Side-chain swaps in a nanobody against molybdenum cofactor guanylyltransferase

The target was molybdenum cofactor guanylyltransferase from Alphaproteobacteria.

Target sequence: MMVAAVILAGGRATRMGGGDKPLLALRDRPLLAHVIDRLDPQVEAMAISANGDPARFAAYDLPVLPDATPDFPGPLAGIVAGMDWAAAKGFSHILSAPGDTPFLPADLVVRLARHPFAMAESRGRKHPVVALWPVVLREAIRKALAGGERRVGRVAAEFGARSVRFDGPEDPFFNVNTPEDLDEAQNRLAT

Starting nanobody, numbered sequentially like the target: QVQLVESGGGMVQPGGSLRLSCAASGFTFPALFMSWVRRAPGKGPEWVSVIIPELDLASYADSVEGRFTISRDNAKNTLYLQMNSLKPEDTALYYCARLVQDSSNNVETYWGQGTQVTVSS

Computed backbone of the complex, before any changes:
């Protein structure tokens, strides 16, 4: 199994002054930088999924992938674009993750890769956008998008994604959506 | 022209075993993805097992892990589900499914008609 990471960086900071949410600072570094640091040791390659001017991500020296189906925005479109890119490079899987999840587990890929298709779960909640996707599904997901589907969890369940639990004292899939979330993330790093 | 036909269902006591078969015919292109899905009385579809032939990887729902085994016989173009240690909650209509992509990148999921499994004490 050869795995590449696709970081979903299309989130907007609508509750924190606008702009690109993955570029918001946490401990003087963008959220995206924390996500890259967590995934880089676990995968063979990485790409950023985002629309618009790729120059805003130029500092990371990673491919920036626009949506494969620009008429249907959302996480599934970014996942399909990532799967197209990964398949062209000979990878069998992508690991998708949001650009606003700075505390991803160090064993995320190893634990998901025990299954042909898997998503993360913590504290009884599934995180379908944190998932290991076989690239062979890319055309089926593209067809679902064309038919109006936008729900990542529904697509994952339809094709038998295994739910893998990551339990611990803190939620590793904590994402930053509000100023309160950013404060909590700062506190986690203050140890 | 393409067809999936399930067989091997029936009535069995709790703790018993059954082997389901899904014979494929008329397919020109290889399967990218194969699965077993079940529908219990009054419930929606539930994924049971999946296999990705190219990667030789298989997975199972938590409810059947360790009891069910998916397998293939390429010479017979047949998918199997070996079901051991059957429980009353395994009672359902079992379907096989096959995801196929043609030379024009059109994808279709093909379904069989289903085979009934009844587990009763």
């Amino acid at each position: 199994m050869m795995v590449a990471a696709v970081i979903l960086a299309g989130g907007r900071a609508t509750r924190m002054g606008g702009g690109d949410k993955p570029l918001l600072a946490l401990r003087d570094r963008p959220l995206l930088a924390h996500v890259i640091d967590r995934l880089d040791p676990q995968v063979e390659a990485m790409a950023i999924s985002a629309n618009g001017d790729p120059a805003r991500f130029a500092a990371y020296d990673l491919p920036v992938l626009p949506d494969a189906t620009p008429d249907f925005p959302g996480p599934l479109a970014g996942i399909v674009a990532g799967m197209d890119w990964a398949a062209a490079k000979g990878f069998s899987h992508i690991l998708s993750a949001p650009g606003d999840t700075p505390f991803l587990p160090a064993d995320l890929v190893v634990r998901l890769a025990r299954h042909p298709f898997a998503m993360a779960e913590s504290r009884g909640r599934k995180h379908p956008v944190v998932a290991l996707w076989p690239v062979v599904l890319r055309e089926a997901i593209r067809k679902a998008l064309a038919g109006g589907e936008r729900r990542v969890g529904r697509v994952a369940a339809e094709f038998g994604a295994r739910s893998v639990r990551f339990d611990g004292p803190e939620d590793p899939f904590f994402n930053v959506n509000t100023p309160e979330d950013l404060d909590e993330a700062q506190n986690r790093l203050a140890t | 022209q393409v067809q999936l036909v399930e067989s091997g269902g029936g009535m069995v006591q709790p703790g018993g075993s059954l082997r389901l078969s899904c014979a494929a015919s008329g397919f020109t292109f290889p399967a990218l993805f194969m699965s077993w899905v079940r529908r219990a009385p009054g419930k929606g579809p539930e994924w049971v097992s999946v296999i990705i032939p190219e990667l030789d990887l298989a997975s199972y729902a938590d409810s059947v892990e360790g009891r069910f085994t998916i397998s293939r016989d390429n010479a017979k173009n047949t998918l199997y589900l070996q079901m051991n240690s059957l429980k009353p909650e395994d009672t359902a209509l079992y379907y096989c499914a096959r995801l196929v992509q043609d030379s024009s990148n059109n994808v279709e999921t093909y379904w069989g008609q289903g085979t009934q499994v009844t587990v009763s004490s």

The structures and binding effects described here, however plausible, were computed and not measured.

In simulations of the complex, the N105Y variant was predicted to bind far less favorably than the starting nanobody, which served as the reference. Asn105, in the binder's CDR3 loop, had only grazed the target's Glu139, and with tyrosine there the nanobody could not be placed reliably. So faint a contact did little to explain the loss.

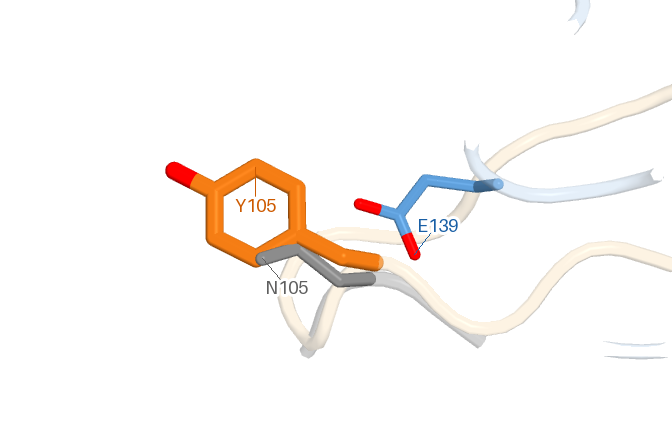
N105Y is overlaid on the reference pose near target Glu139, with the old side chain gray, the new one orange and target residues blue. Dashes in these pictures mark polar contacts in a single prediction; only those that persist from model to model count as bonds in the text.

Predicted binding by the V107M variant trailed far behind that of the reference. Val107 in CDR3 had rested against the target's helical Glu139 and Lys143, with a backbone hydrogen bond to the latter. Methionine gave no dependable pose, perhaps because its longer chain could not fit so close to the helix.

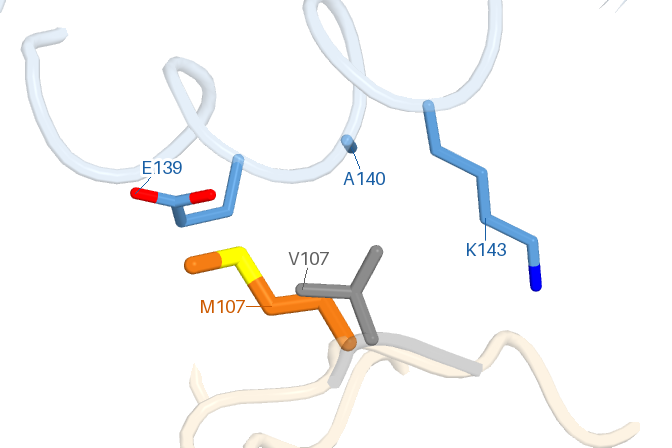
V107M is overlaid on the reference pose near target Glu139, Ala140 and Lys143.

As a result of N105G, computed affinity fell sharply. The binder's light touch on target Glu139 gave way to an uncertain placement. Glycine frees the backbone, so it may have loosened CDR3.

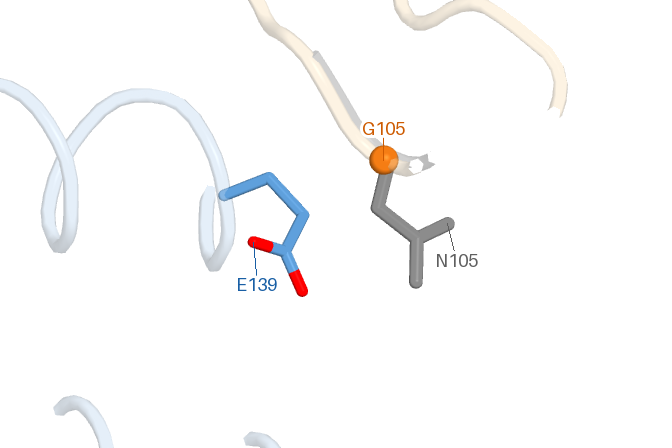
N105G is overlaid on the reference pose near target Glu139.

When simulated with the target, the S59W variant was expected to bind much less favorably than the reference. Ser59 in CDR2 had sat against target Pro116. No convincing complex emerged with tryptophan, suggesting too little room for its rings.

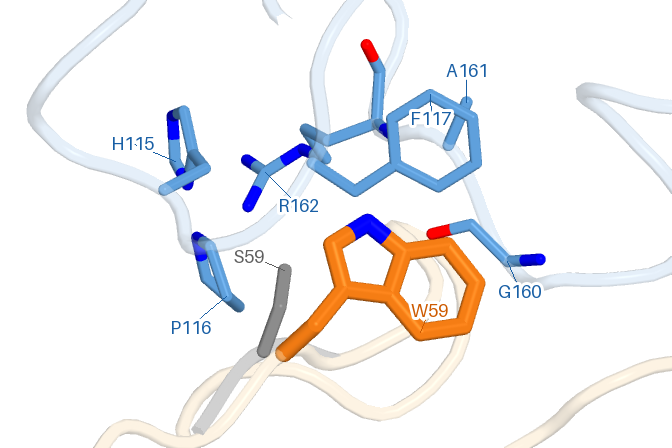
S59W is overlaid on the reference pose near target Pro116, Gly160 and Arg162.

Modelled binding by the V50I variant surpassed that of the reference. Val50 in CDR2 had scarcely reached the target's Pro116, Phe159 and Gly160, whereas isoleucine settled against Pro116 and Gly160. Its extra carbon probably filled a small gap between these loop residues. Elsewhere, binder Leu57 gained contact with target His115, while binder Val107 lost its packing against target Lys143. This variant became the reference.

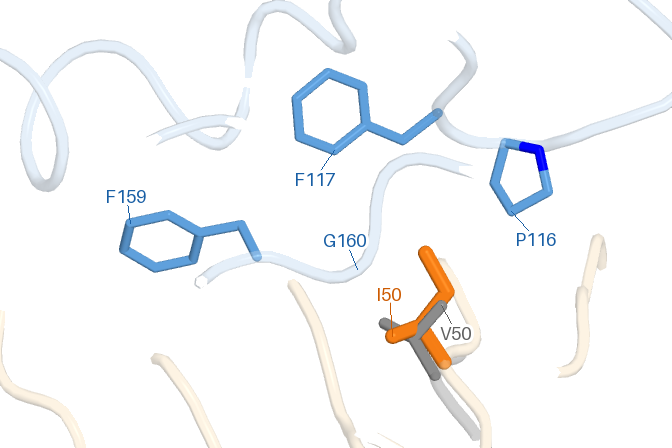
V50I is shown with target Pro116, Phe117, Phe159 and Gly160.

With L57T, expected affinity dropped steeply. Leu57 in CDR2 had covered the target's His115 and Pro116, but threonine reached only Pro116. The shorter, more polar side chain presumably buried less of this loop.

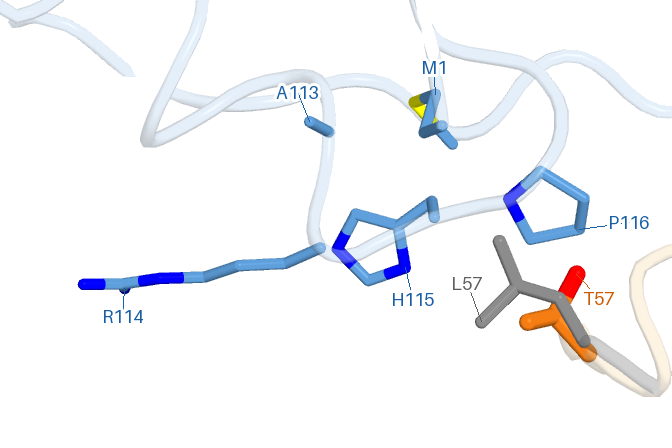
L57T is shown with target Arg114, His115 and Pro116.

In simulations, the V107E variant was predicted to bind far less favorably than the reference. Binder Val107 had lain against target Glu139 and Ala140 while keeping its backbone bond to Lys143. Glutamate left the pose unresolved, possibly because it brought a negative charge beside Glu139 where a nonpolar group had fitted.

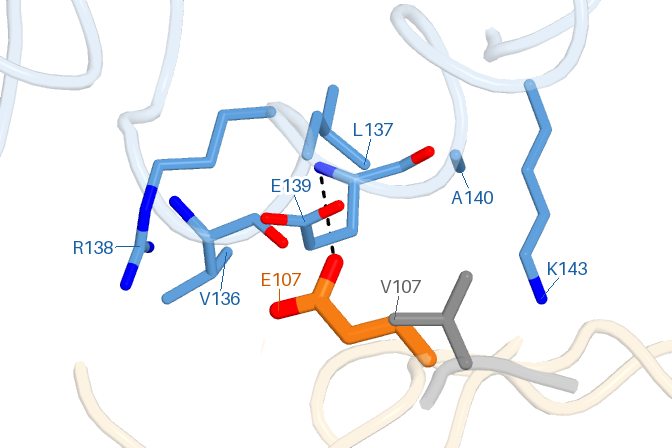
V107E is shown with target Glu139, Ala140 and Lys143.

Computed binding by the I50H variant fell far short of the reference. The binder's Ile50 had fitted against target Pro116 and Gly160, and histidine yielded no trustworthy arrangement. A flat, polar ring was probably a poor substitute for hydrocarbon there.

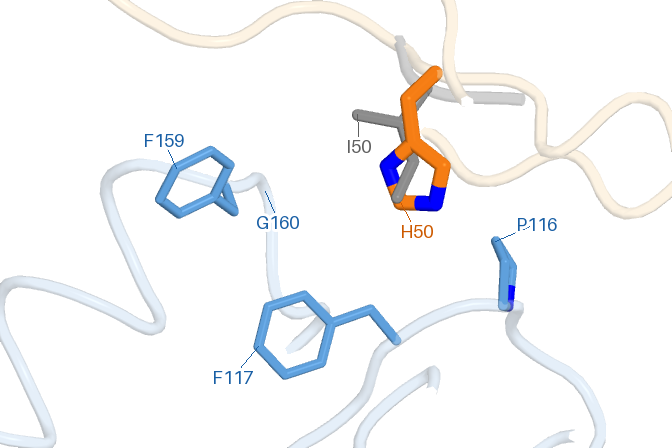
I50H is overlaid on the reference pose near target Pro116, Phe159 and Gly160.

As a result of L32F, predicted affinity decreased greatly. Leu32 in CDR1 had merely brushed target Val136, yet the phenylalanine variant could not be positioned with confidence. The contacts did not reveal why.

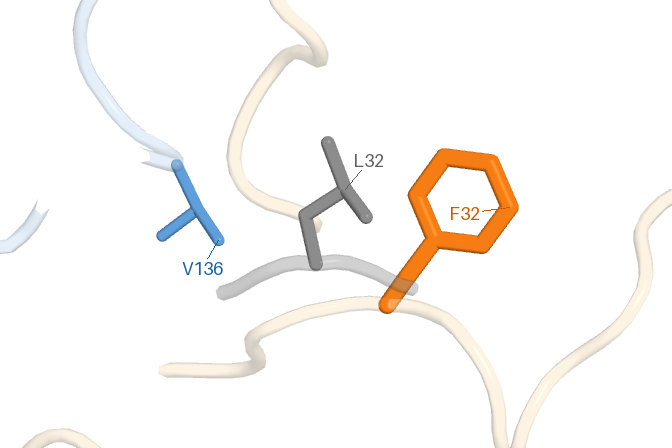
L32F is overlaid on the reference pose near target Val136.

In the simulated complex, the N105R variant was predicted to bind more favorably than the reference. Where the binder's asparagine had hardly met target Glu139, arginine lay against it and formed a salt bridge. It also approached the target's positively charged Arg138 and Arg142, but the added contact apparently outweighed any repulsion. The reference now carried V50I and N105R.

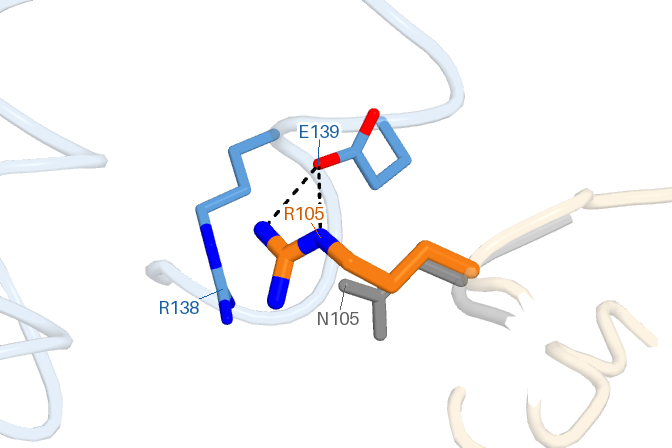
N105R is shown with target Arg138 and Glu139.

Predicted binding by the F33W variant lagged far behind that of the reference. Phe33 in CDR1 had pressed on a hydrophobic patch formed by the target's Leu137 and Phe159. Tryptophan produced no reliable pose and may have been too bulky for it.

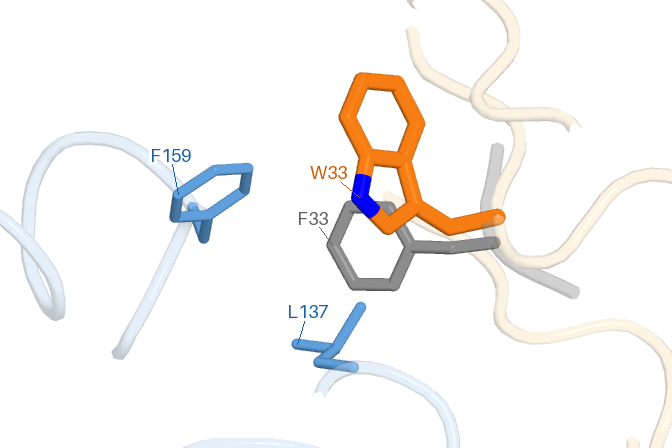
F33W is shown with target Leu137 and Phe159.

The L57P swap lowered modelled affinity by a wide margin. Binder Leu57 had spanned target His115 and Pro116, and with proline the placement became doubtful. Proline lacks leucine's reach and restricts the backbone, either of which could have mattered.

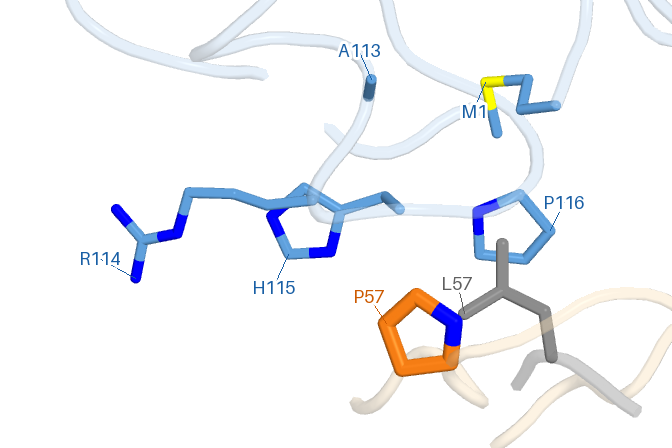
L57P is shown with target Arg114, His115 and Pro116.

Simulations predicted that the V107T variant would bind much less favorably than the reference. Binder Val107 had nestled against target Glu139, Ala140 and Lys143, but threonine gave no settled complex. Threonine is nearly valine's shape, with a hydroxyl replacing a methyl, so nonpolar character seemed to matter here.

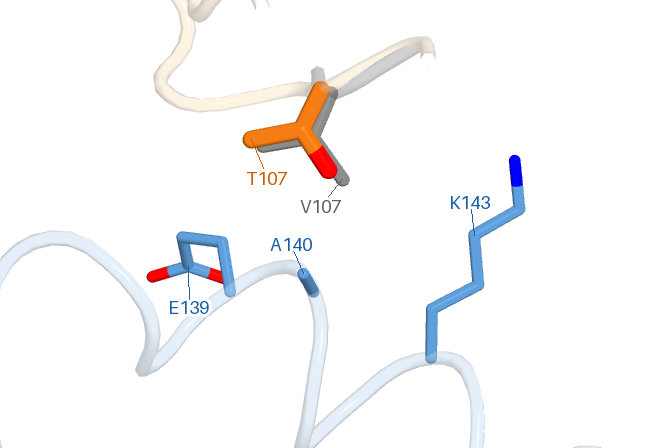
V107T is overlaid on the reference pose near target Glu139, Ala140 and Lys143.

Binding by the I52W variant was predicted to be far weaker than that of the reference. Ile52 in CDR2 had contacted the target's Pro116, Pro134 and Val136. With tryptophan, the nanobody adopted a different pose, in which this residue left Pro116, added target Leu137 and hydrogen-bonded to the backbone of target Phe159. The new contacts apparently did not make up for disturbing the original fit.

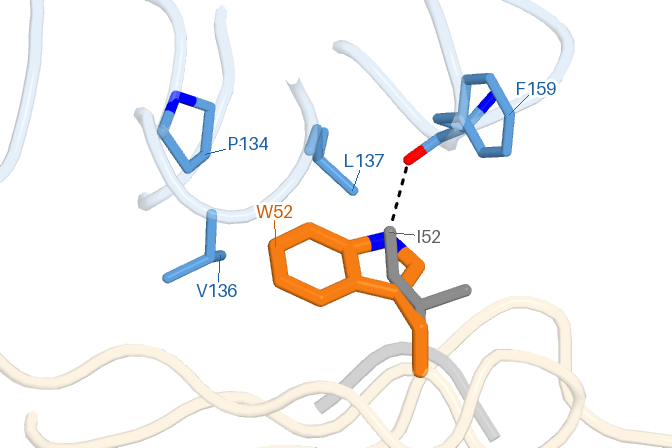
I52W is shown with target Pro134, Val136, Leu137 and Phe159, the old binder overlaid on the new pose.

As a result of F33I, computed affinity declined steeply. Unlike the binder's phenylalanine, isoleucine supported no clear pose against target Leu137 and Phe159. Hydrophobicity alone was seemingly insufficient, and branching next to the backbone may have fitted poorly.

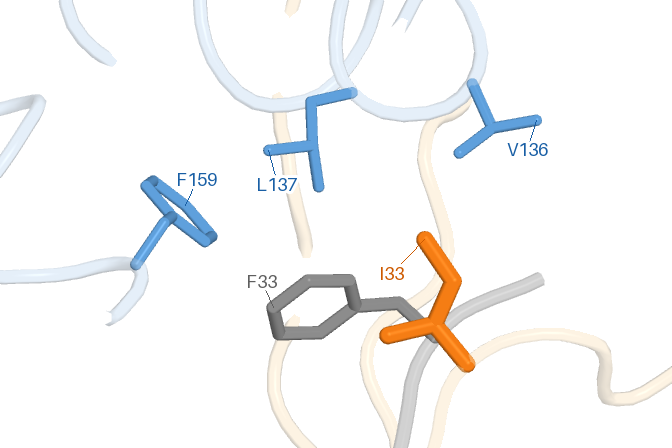
F33I is overlaid on the reference pose near target Val136, Leu137 and Phe159.

In simulations of the complex, the F33L variant was predicted to bind more favorably than the reference. Leucine kept the contacts with target Leu137 and Phe159, and binder Leu55 gained one with target His93. Like phenylalanine, leucine branches one carbon farther out than isoleucine, so it may have kept a suitable shape with less bulk. F33L joined V50I and N105R in the reference.

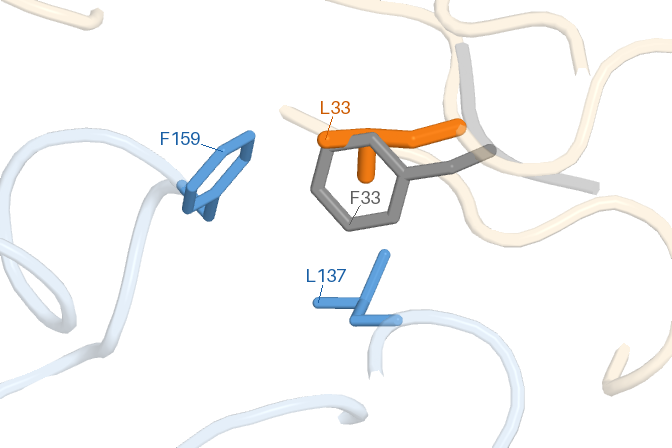
F33L is shown with target Leu137 and Phe159.

Modelled binding by the R105G variant trailed that of the reference by a long way. Binder Arg105 had leaned on target Glu139, which glycine hardly reached. Binder Leu33 also lost target Phe159, and binder Leu57 lost target His115, suggesting that the effect spread beyond CDR3.

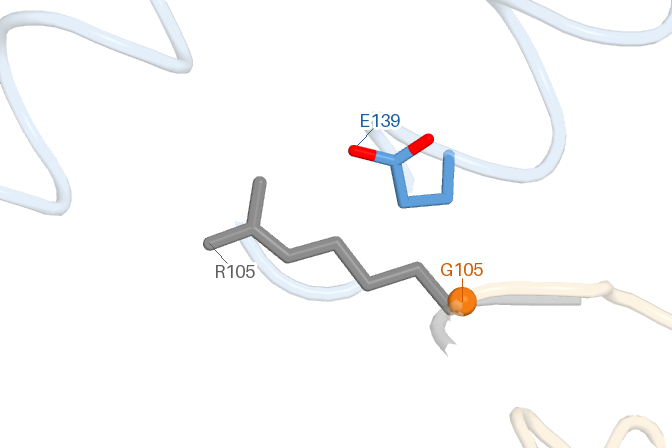
R105G is shown with target Glu139.

With R105S, predicted affinity decreased, though less severely than with glycine. The binder's serine only skimmed target Glu139, where arginine had made firm contact. It probably gave up arginine's reach without adding glycine's flexibility.

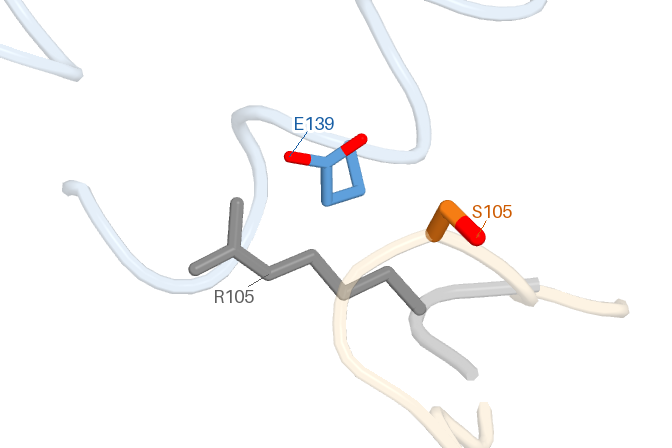
R105S is shown with target Glu139.

The best design overall carried F33L, V50I and N105R. Its interface was modelled with confidence, and its predicted binding was far better than that of the start.

Final sequence: QVQLVESGGGMVQPGGSLRLSCAASGFTFPALLMSWVRRAPGKGPEWVSIIIPELDLASYADSVEGRFTISRDNAKNTLYLQMNSLKPEDTALYYCARLVQDSSRNVETYWGQGTQVTVSS

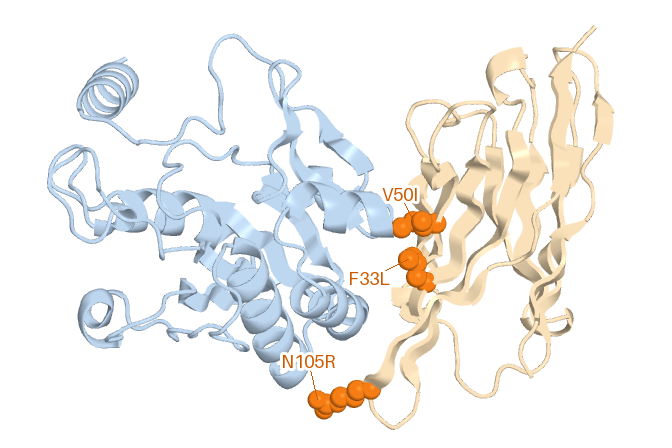
The final complex is shown with the target pale blue, the binder pale orange and the side chains changed by F33L, V50I and N105R as orange spheres.

Taken together, the predictions favored medium-sized aliphatic side chains on the target's nonpolar patches. The binder's Leu33 met target Leu137 and Phe159, while its Ile50, Ile52, Leu55 and Leu57 gathered around target Pro116, alongside the small Ser59. Against the target helix bearing Glu139, Ala140 and Lys143, the preferred binder residues were a compact, nonpolar valine at 107 and a long, positive arginine at 105. That arginine still packed against Glu139 in the final model but no longer formed the salt bridge, so its reach may have counted as much as its charge.

Salt bridges joined binder Asp62 and Glu65 to target Arg162, and binder Glu108 to target Lys143. The binder's Trp47, Tyr60, Leu99 and Gln101 also made contact, although no swap tested any of these positions.

The predictions disfavored larger rings at binder positions 32, 33, 50, 52 and 59, isoleucine at 33, and threonine or proline at 57. They also went against methionine, glutamate or threonine at 107, and tyrosine, glycine or serine at 105. What they rewarded was a modest adjustment of hydrophobic shape, together with a side chain able to reach the target's Glu139.